The target was thymidylate kinase from Actinomycetota.

Target sequence: MPGKFITFEGCEGSGKTTQAQLLTEHLLDEGKDAVLCRQPGGTPLGERIREILLDPKCSDMAPVVEALLFTADRAQQVIQVIRPALVEGRIVIADRFIDSSLAYQGVGRGCGLEAVKNLNEWACGDIEPDLTIFLDLKVRKGLSRVASRGLDRIEQESMEFHENVRHAYSMLMKIFPYRYVSVDALGTPQKVHARVLKHVKKIT

Starting minibinder sequence: MDALVLEFMEYDFNEYSNEELFDLIIEMRAYRWFAQDKIDETLAKGNLSKEDKAYIKRKRREMDILVDLMAQARAAMKQ

Folding the sequences together gives this model.
């Protein structure tokens, strides 16, 4: 039986990592062969790339360099972990994948959505998720307080940043409607997990 | 101070998994890049007003805070 590739996307605070783990555990409890892929890392080369991405001395890393490093890690992980697991009929769950680079490195200063998309397609080949679960956090904790007072310049920028990320995922959902679902990230981990399961059961 | 920077400052990084801390570091770097873009837009105006100069100074201070927070998040990661 062919493998299934499921990816989780979302901003910080959306519970993405928790939901990827809960889904993996659920599938294993059902007797299905599921594996959770960590990003970046999971290969010897990828662990070294992860250390560069985490290094505080590299805090001024330009977005294009960050995109290249994520792409390099992702390419190695596809070759060494993800594609082999899918060929073996396993369910692969990734906590972030190519769409994260489109959202975080493709938006803004000059990287461009199309350039990041082409880079990852070149590096990772034709691999595409069967299901992408976007955990939509509509309001961040810090931003909810400013809506009641009106917005100064800096408060408008915090809202703009958050909405730029959400907008990038909205665009991706329009481009890839056949694999994307949006799940409200509000609620307990178990309530969100139940929403996630409704979509996963359709393909597993 | 910026609402997202305040949100990042309120996190207790010791309560998060390594994967969550990695995501936080990447989000803070993304926001720092966004802040740099705003500074660059302001600088490109030329003939900067007193308000423009104060804005740039505040954004640069916030960017320095983010660097420190990224370092704190990295230090909290478990081996």
């Amino acid at each position: 039986m062919p493998g299934k590739f499921i990816t989780f996307e979302g901003c910080e605070g959306s519970g993405k990592t928790t939901q990827a783990q809960l889904l993996t555990e659920h599938l294993l409890d059902e007797g299905k062969d599921a594996v959770l892929c960590r990003q970046p890392g999971g290969t010897p080369l990828g662990e070294r790339i992860r250390e560069i991405l985490l290094d505080p001395k590299c805090s001024d890393m330009a977005p294009v360099v960050e995109a290249l490093l994520f792409t390099a890690d992702r390419a190695q992980q596809v070759i060494q972990v993800i594609r082999p697991a899918l060929v073996e009929g396993r369910i692969v769950i990734a906590d972030r994948f190519i769409d994260s680079s489109l959202a975080y490195q493709g938006v803004g200063r000059g990287c461009g959505l199309e350039a990041v998309k082409n880079l990852n397609e070149w590096a990772c080949g034709d691999i595409e998720p069967d299901l992408t679960i976007f955990l939509d956090l509509k309001v961040r904790k810090g931003l909810s307080r400013v809506a009641s007072r009106g917005l100064d310049r800096i408060e408008q920028e915090s809202m703009e940043f958050h909405e730029n990320v959400r907008h990038a995922y909205s665009m991706l959902m329009k481009i890839f409607p056949y694999r994307y679902v949006s799940v409200d990230a509000l609620g307990t981990p178990q309530k969100v997990h139940a929403r996630v399961l409704k979509h996963v059961k359709k393909i597993t | 101070m910026d609402a997202l920077v305040l949100e990042f400052m309120e996190y207790d990084f010791n309560e998060y998994s390594n994967e969550e801390l990695f995501d936080l570091i990447i989000e803070m770097r993304a926001y720092r890049w966004f802040a740099q873009d705003k500074i660059d837009e302001t600088l490109a105006k030329g003939n900067l007003s007193k308000e423009d100069k104060a804005y740039i100074k505040r954004k640069r201070r916030e960017m320095d805070i983010l660097v420190d927070l990224m370092a704190q998040a990295r230090a909290a990661m478990k081996q």

All structures and outcomes described here were computed by structure prediction, and none was measured.

## Candidate 1: Arg29 and Arg74

Mutating binder Arg29 to His in helix 2 and Arg74 to Trp in helix 3 weakened predicted binding relative to the starting design, the initial reference. His29 retained a hydrogen bond to target Glu66, but lost arginine's salt bridge there and its contacts with target Met61 and the Leu53 backbone. Trp74 lay against target Leu54, Asp55 and Pro56 without the former salt bridge to Glu51. Losing positive charge beside these glutamates may explain the result.

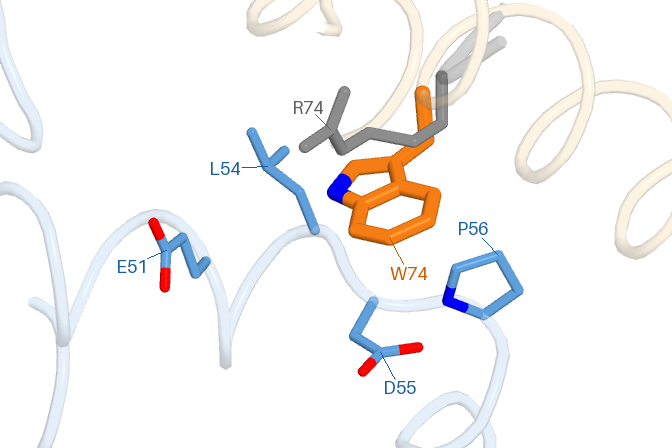
Arg74 to Trp near target Glu51, Leu54, Asp55 and Pro56, with the old side chain gray, the new one orange and target residues blue. Here and below, any dashes link polar atoms that lie close in one sampled model; the text follows the consensus of the predictions, so the two can differ.

## Candidate 2: Glu27 and Arg29

Glu27 to Leu with Arg29 to Gly, both in helix 2, was strongly disfavored by the calculation. No reliable complex emerged. In the reference, Glu27 formed a salt bridge with target Arg140 and a hydrogen bond to the Glu12 backbone. Leucine can form neither through its side chain, while glycine removes the side chain that reached target Glu66 and tends to destabilize helices.

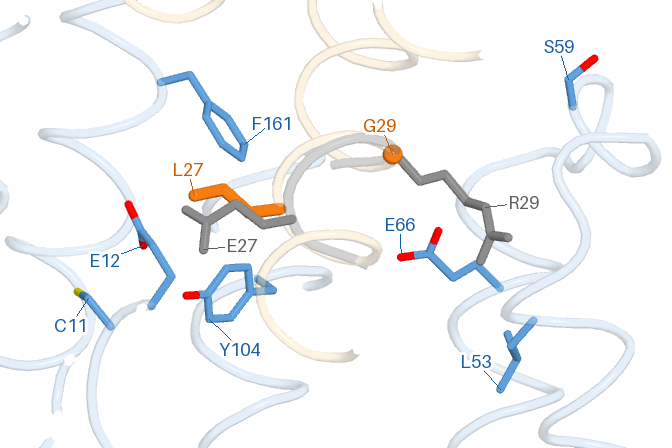
Glu27 to Leu and Arg29 to Gly, with target residues including Glu12, Leu53 and Glu66.

## Candidate 3: Gln36

With Gln36 to Leu alone, in helix 2, predicted binding was much weaker. The binder could not be placed with confidence. Gln36 had only grazed target Arg109, so its contacts did not explain an effect this large.

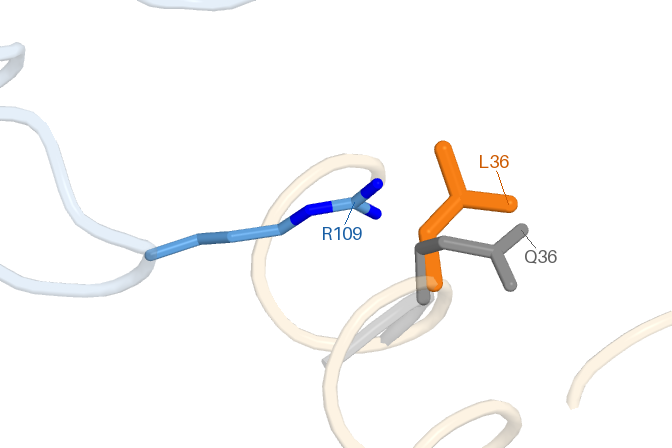
Gln36 to Leu overlaid on the reference pose, beside target Arg109.

## Candidate 4: Leu24

Changing Leu24 to Ile in helix 2 strengthened predicted binding. Both side chains rested against target Glu12, but nearby binder Glu27 exchanged its hydrogen bond to the Glu12 backbone for a hydrogen bond and packing with target Tyr104. Isoleucine branches closer to the backbone and may have adjusted how the helix sat. This candidate became the reference.

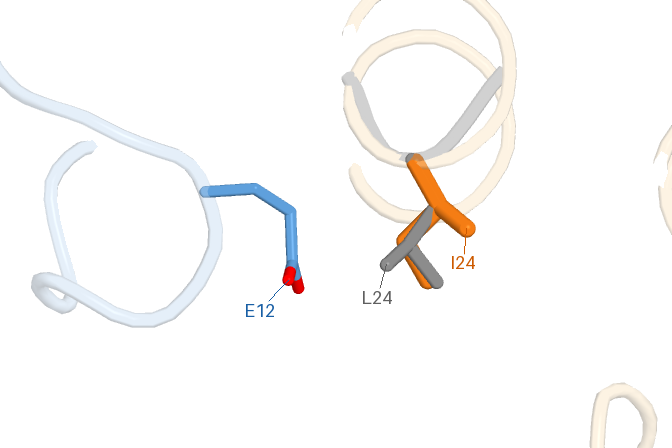
Leu24 to Ile beside target Glu12.

## Candidate 5: Tyr31 and Glu41

The calculation disfavored Tyr31 to Glu combined with Glu41 to Phe, both in helix 2. Tyr31 had packed against target Phe161, whereas Glu31 touched Ser158 instead. Position 41 had no persistent target contact in either form. Replacing an aromatic pairing with a negative charge near the target's acidic 157–160 stretch was a plausible cause, although it was not tested separately.

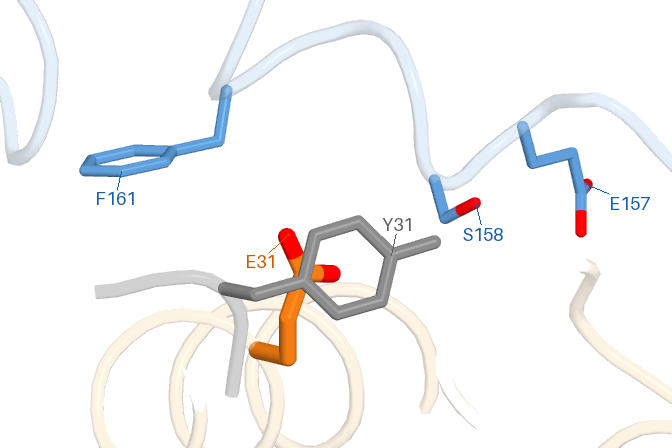
Tyr31 to Glu near target Glu157, Ser158 and Phe161.

## Candidate 6: Asp37

Asp37 to Trp, in helix 2, made predicted binding much weaker. Tryptophan still lay against target Arg109 but lacked aspartate's complementary charge. Elsewhere, binder Arg29 lost contact with target Met61, and binder Asp2 and Ala3 lost contacts with target Ile154 and Ser158, respectively. The bulky ring may have shifted the fit in this reference.

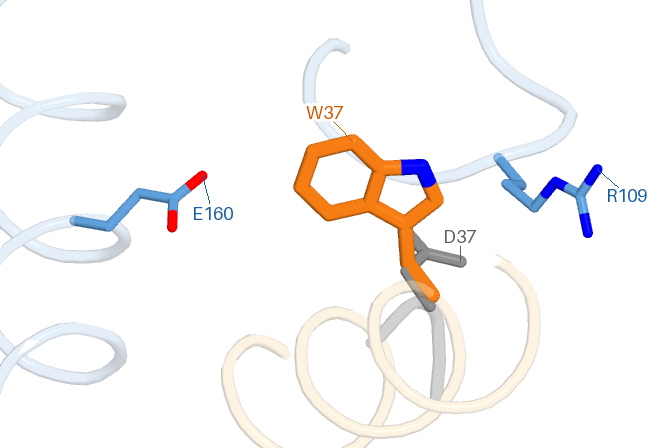
Asp37 to Trp near target Arg109 and Glu160.

## Candidate 7: Ala35 and Val67

Predicted binding was stronger after Ala35 to Leu in helix 2 and Val67 to Ala in helix 3. Ala35 had no lasting target contact, but the longer leucine reached target Glu157, against which binder Tyr31 now also packed. Ala67 only brushed target Ser59, where valine had packed. Added contact along the Glu157 side chain may have helped, though neither mutation could be credited alone. Both were carried into the new reference.

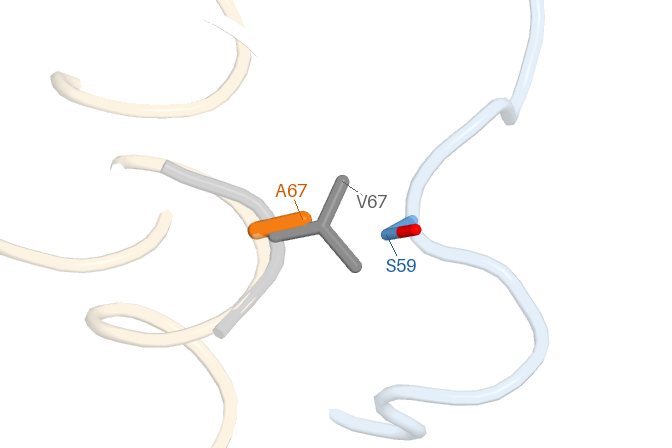
Val67 to Ala beside target Ser59.

## Candidate 8: Glu19 and Ala67

Glu19 to Leu in helix 2, together with Ala67 to Val in helix 3, was heavily disfavored by the calculation. No dependable binding arrangement was found. Glu19 had packed against target Arg38 and formed a salt bridge with Arg50. Because earlier references had accommodated Val67, removing the acid from this basic patch was the likelier cause.

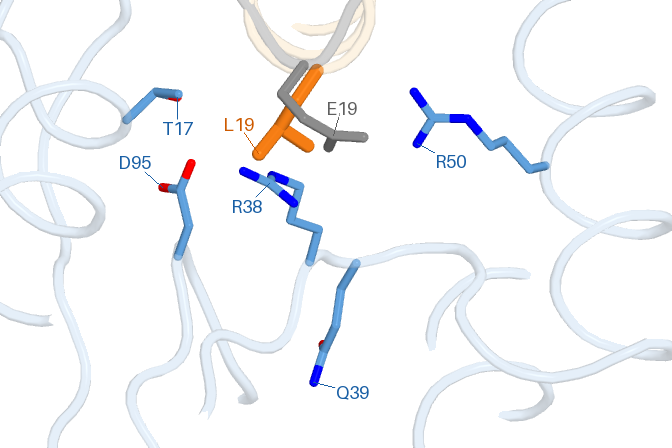
Glu19 to Leu overlaid on the reference pose, with target residues including Arg38 and Arg50.

## Candidate 9: Asp37 and Met77

Pairing Asp37 to Trp in helix 2 with Met77 to Phe in the C-terminal loop gave stronger predicted binding. Trp37 gave up aspartate's salt bridge to target Arg109 and only skimmed Arg109 and Glu160. Phe77, like methionine, packed against target Leu54, a hydrophobic partner that may suit the ring. The contacts did not explain the contrast with candidate 6, which could reflect Phe77, the intervening changes at positions 35 and 67, or both. This candidate became the reference.

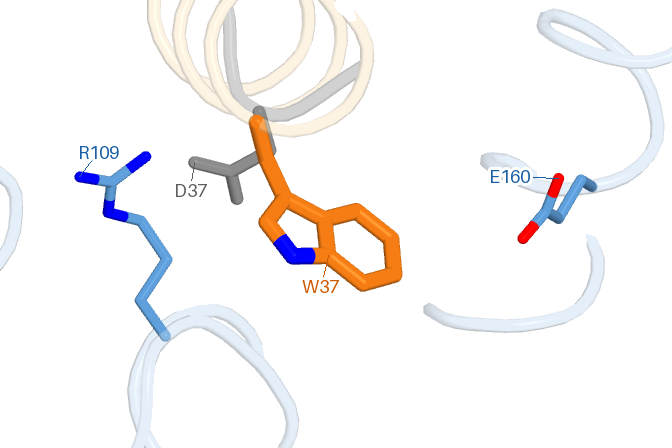
Asp37 to Trp with target Arg109 and Glu160.

## Candidate 10: Asp2 and Glu27

Asp2 to Glu in the N-terminal loop and Glu27 to Asn in helix 2 left predicted binding far weaker. Glu2 added packing against target Ile154 but remained near the like-charged Glu157. The shorter, neutral Asn27 still touched target Glu12, yet lost the salt bridge to Arg140 and the hydrogen bonds to Tyr104 and the Glu12 backbone. Binder Glu10 also lost its salt bridge to target Arg145. Disruption of the polar network around position 27 probably contributed.

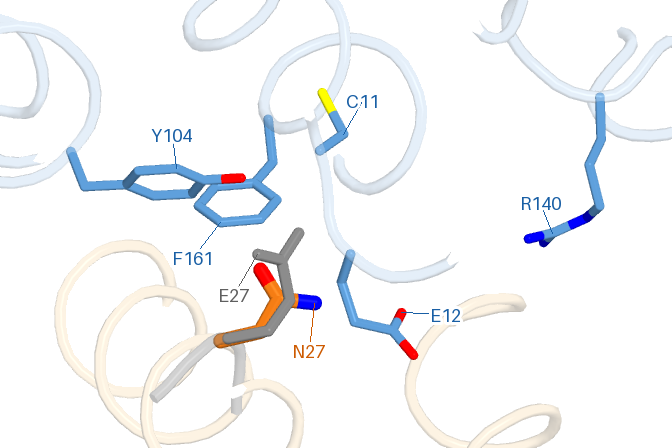
Glu27 to Asn, with target residues including Glu12, Tyr104 and Arg140.

## Candidate 11: Arg29 and Phe34

The calculation strongly disfavored Arg29 to Met plus Phe34 to Arg, both in helix 2. The resulting pose was uncertain. Methionine could not replace arginine's salt bridge to target Glu66, and Arg34 removed a ring that had nestled against target Glu157, Glu160 and Phe161. Either loss could have mattered, and the prospect of pairing Arg34 with those glutamates evidently did not compensate.

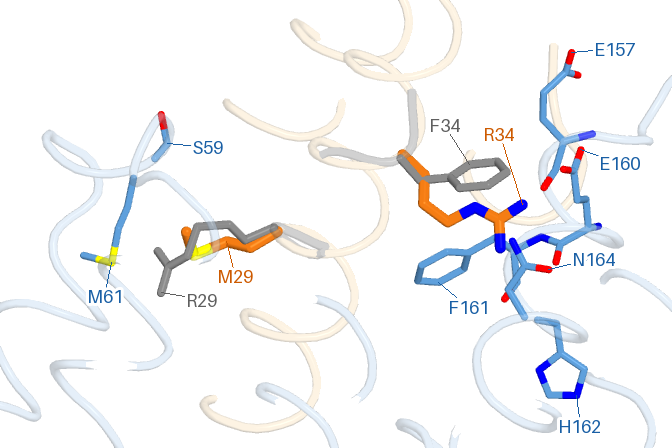
Arg29 to Met and Phe34 to Arg overlaid on the reference pose, with target residues including Met61, Glu157, Glu160 and Phe161.

## Candidate 12: Asp2 and Trp33

For Asp2 to Arg in the N-terminal loop with Trp33 to Pro in helix 2, predicted binding was much weaker. The model gave no trustworthy placement. Asp2 had hydrogen-bonded to target Ser158, while Trp33 had covered target Ala62, Pro63 and Glu66 and hydrogen-bonded to the Met61 backbone. Proline removes that broad surface and disrupts helical hydrogen bonding, making it the more probable cause.

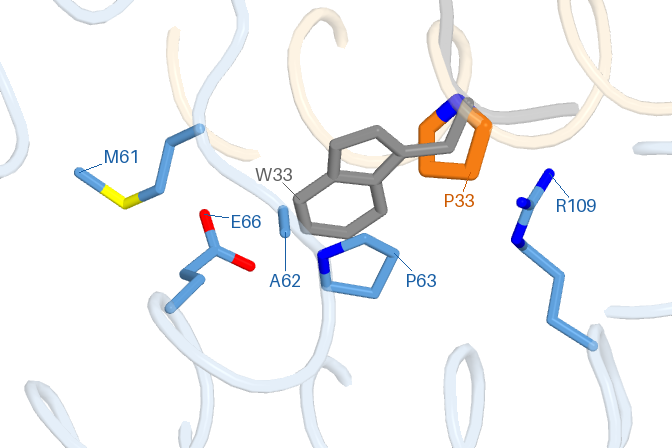
Trp33 to Pro overlaid on the reference pose, with target residues including Met61, Ala62, Pro63 and Glu66.

## Candidate 13: Asp2 and Met70

Replacing Asp2 with Phe in the N-terminal loop and Met70 with Asn in helix 3 sharply weakened predicted binding. The complex was not reliably defined. Phenylalanine removed a like charge near target Glu157, but its side chain cannot hydrogen-bond to Ser158. Asparagine is shorter and less helix-forming than the methionine that had contacted target Ser59. Their contributions could not be separated.

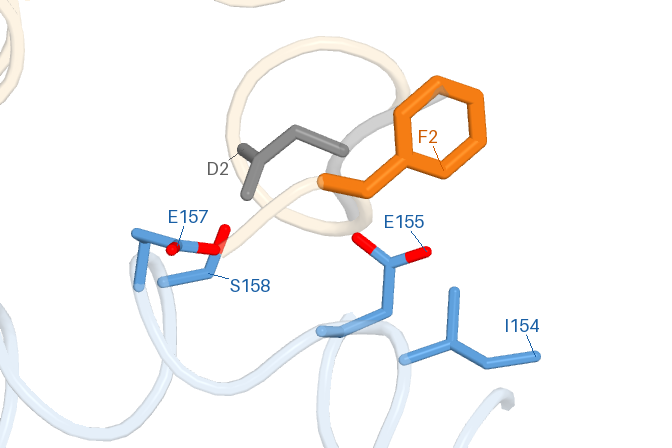
Asp2 to Phe overlaid on the reference pose, near target Ile154, Glu155, Glu157 and Ser158.

## Candidate 14: Glu7 and Lys38

Glu7 to Gln in helix 1 and Lys38 to Glu in helix 2 were together strongly disfavored by the calculation. No convincing pose remained. Glu7 had formed a salt bridge with target Arg140, and Lys38 another with target Glu160. Neutralizing one charge and reversing the other would remove both, and probably introduce repulsion from target Glu157 and Glu160.

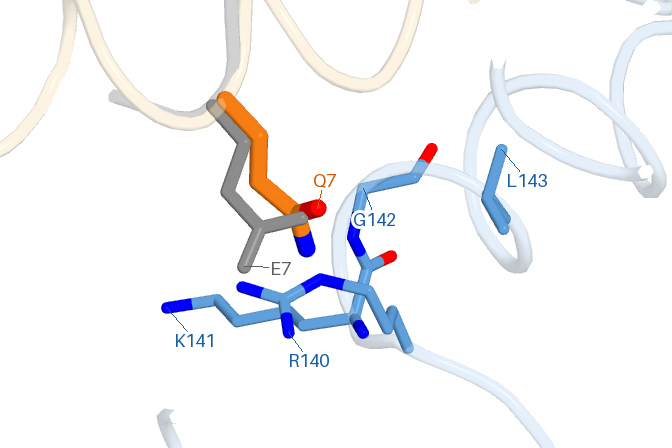
Glu7 to Gln overlaid on the reference pose, near target Arg140, Lys141, Gly142 and Leu143.

## Candidate 15: Met1 and Lys59

Predicted binding was weaker with Met1 to Leu at the N-terminus and Lys59 to Asn in helix 3. Met1 had scarcely reached target Glu155, and leucine made no consistent contact. Asn59 offered target Glu157 a hydrogen bond in place of lysine's salt bridge and packing, while binder Tyr31 also lost contact with that glutamate. This suggested that a long, positive side chain suited the site better.

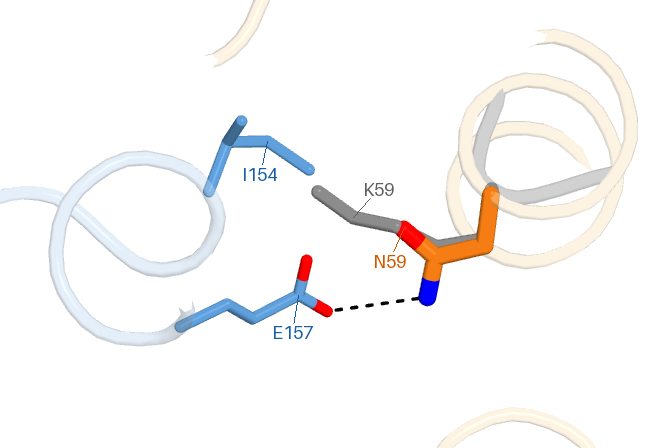
Lys59 to Asn near target Ile154 and Glu157.

## Candidate 16: Ile26 and Tyr31

Ile26 to Leu with Tyr31 to Trp, both in helix 2, was disfavored by the calculation. Leu26 preserved the contact with target Phe70. Trp31 still packed against target Glu157, Ser158 and Phe161, but lost tyrosine's hydrogen bonds to the Ser158 side chain and backbone. The missing hydroxyl may have mattered, although an effect of Leu26 could not be excluded.

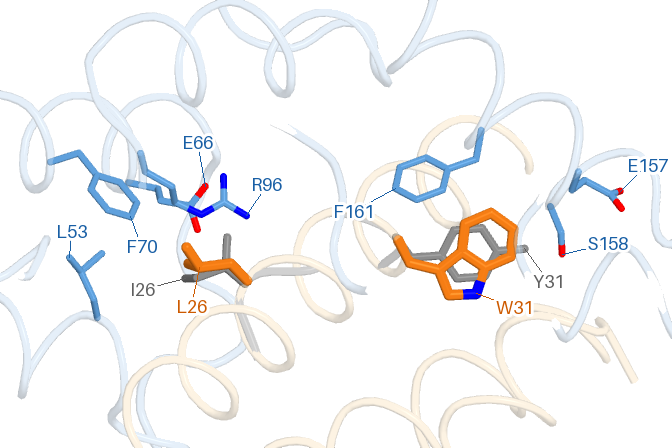
Tyr31 to Trp and Ile26 to Leu, with target residues including Phe70, Glu157, Ser158 and Phe161.

## Candidate 17: Glu19 and Ile24

Combining Glu19 to Leu with Ile24 to Val, both in helix 2, gave far weaker predicted binding. The binder's position was unresolved. In this reference, Glu19 formed salt bridges with target Arg38 and Arg50, which leucine cannot make. Valine shortened the side chain lying against target Glu12. The similar outcome of candidate 8 pointed toward Glu19, though it was never mutated alone.

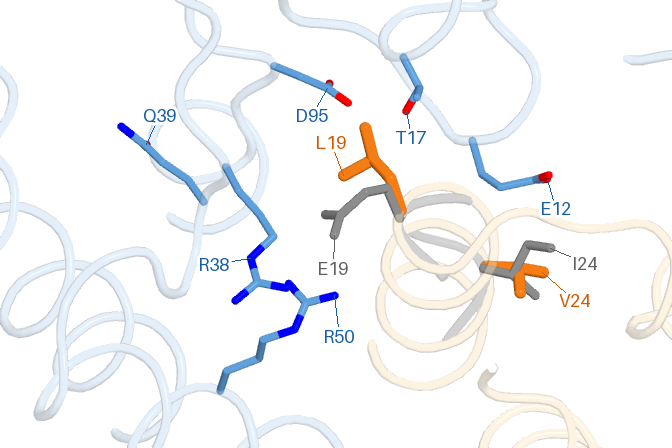
Glu19 to Leu and Ile24 to Val overlaid on the reference pose, with target residues including Glu12, Arg38 and Arg50.

## Final design and target preferences

Candidate 9 was the best overall, with a confidently modelled interface and much stronger predicted binding than the starting design. It carried Leu24 to Ile, Ala35 to Leu, Asp37 to Trp, Val67 to Ala and Met77 to Phe.

Final sequence: MDALVLEFMEYDFNEYSNEELFDIIIEMRAYRWFLQWKIDETLAKGNLSKEDKAYIKRKRREMDILADLMAQARAAFKQ

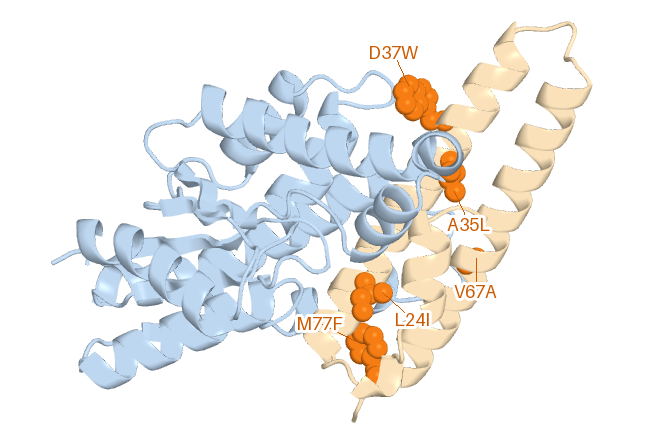
The final complex, with the target pale blue, the binder pale orange and side chains differing from the start as orange spheres.

The predictions favored an interface centered on binder helix 2, with charges matched to each target patch, although most evidence came from paired mutations. Acidic side chains suited position 19, facing target Arg38 and Arg50, and positions 7 and 27, facing target Arg140. Long basic side chains suited positions 29, 38, 59 and 74, facing target Glu66, Glu160, Glu157 and Glu51, respectively.

The favored design also placed binder Phe22 and Ile26 against target Phe70, Trp33 over target Pro63, and Tyr31 and Phe34 against target Phe161, with the tyrosine hydrogen-bonding to Ser158. Isoleucine was preferred to leucine at position 24. Leu35 beside target Glu157 and Phe77 beside target Leu54 each belonged to a favored pair, while the outcome with Trp37 depended on the surrounding sequence. The predictions argued against neutralizing or reversing the charges listed above, removing the aromatic rings at positions 31, 33 and 34, putting glycine or proline in helix 2, and replacing Gln36 with leucine despite its marginal contact.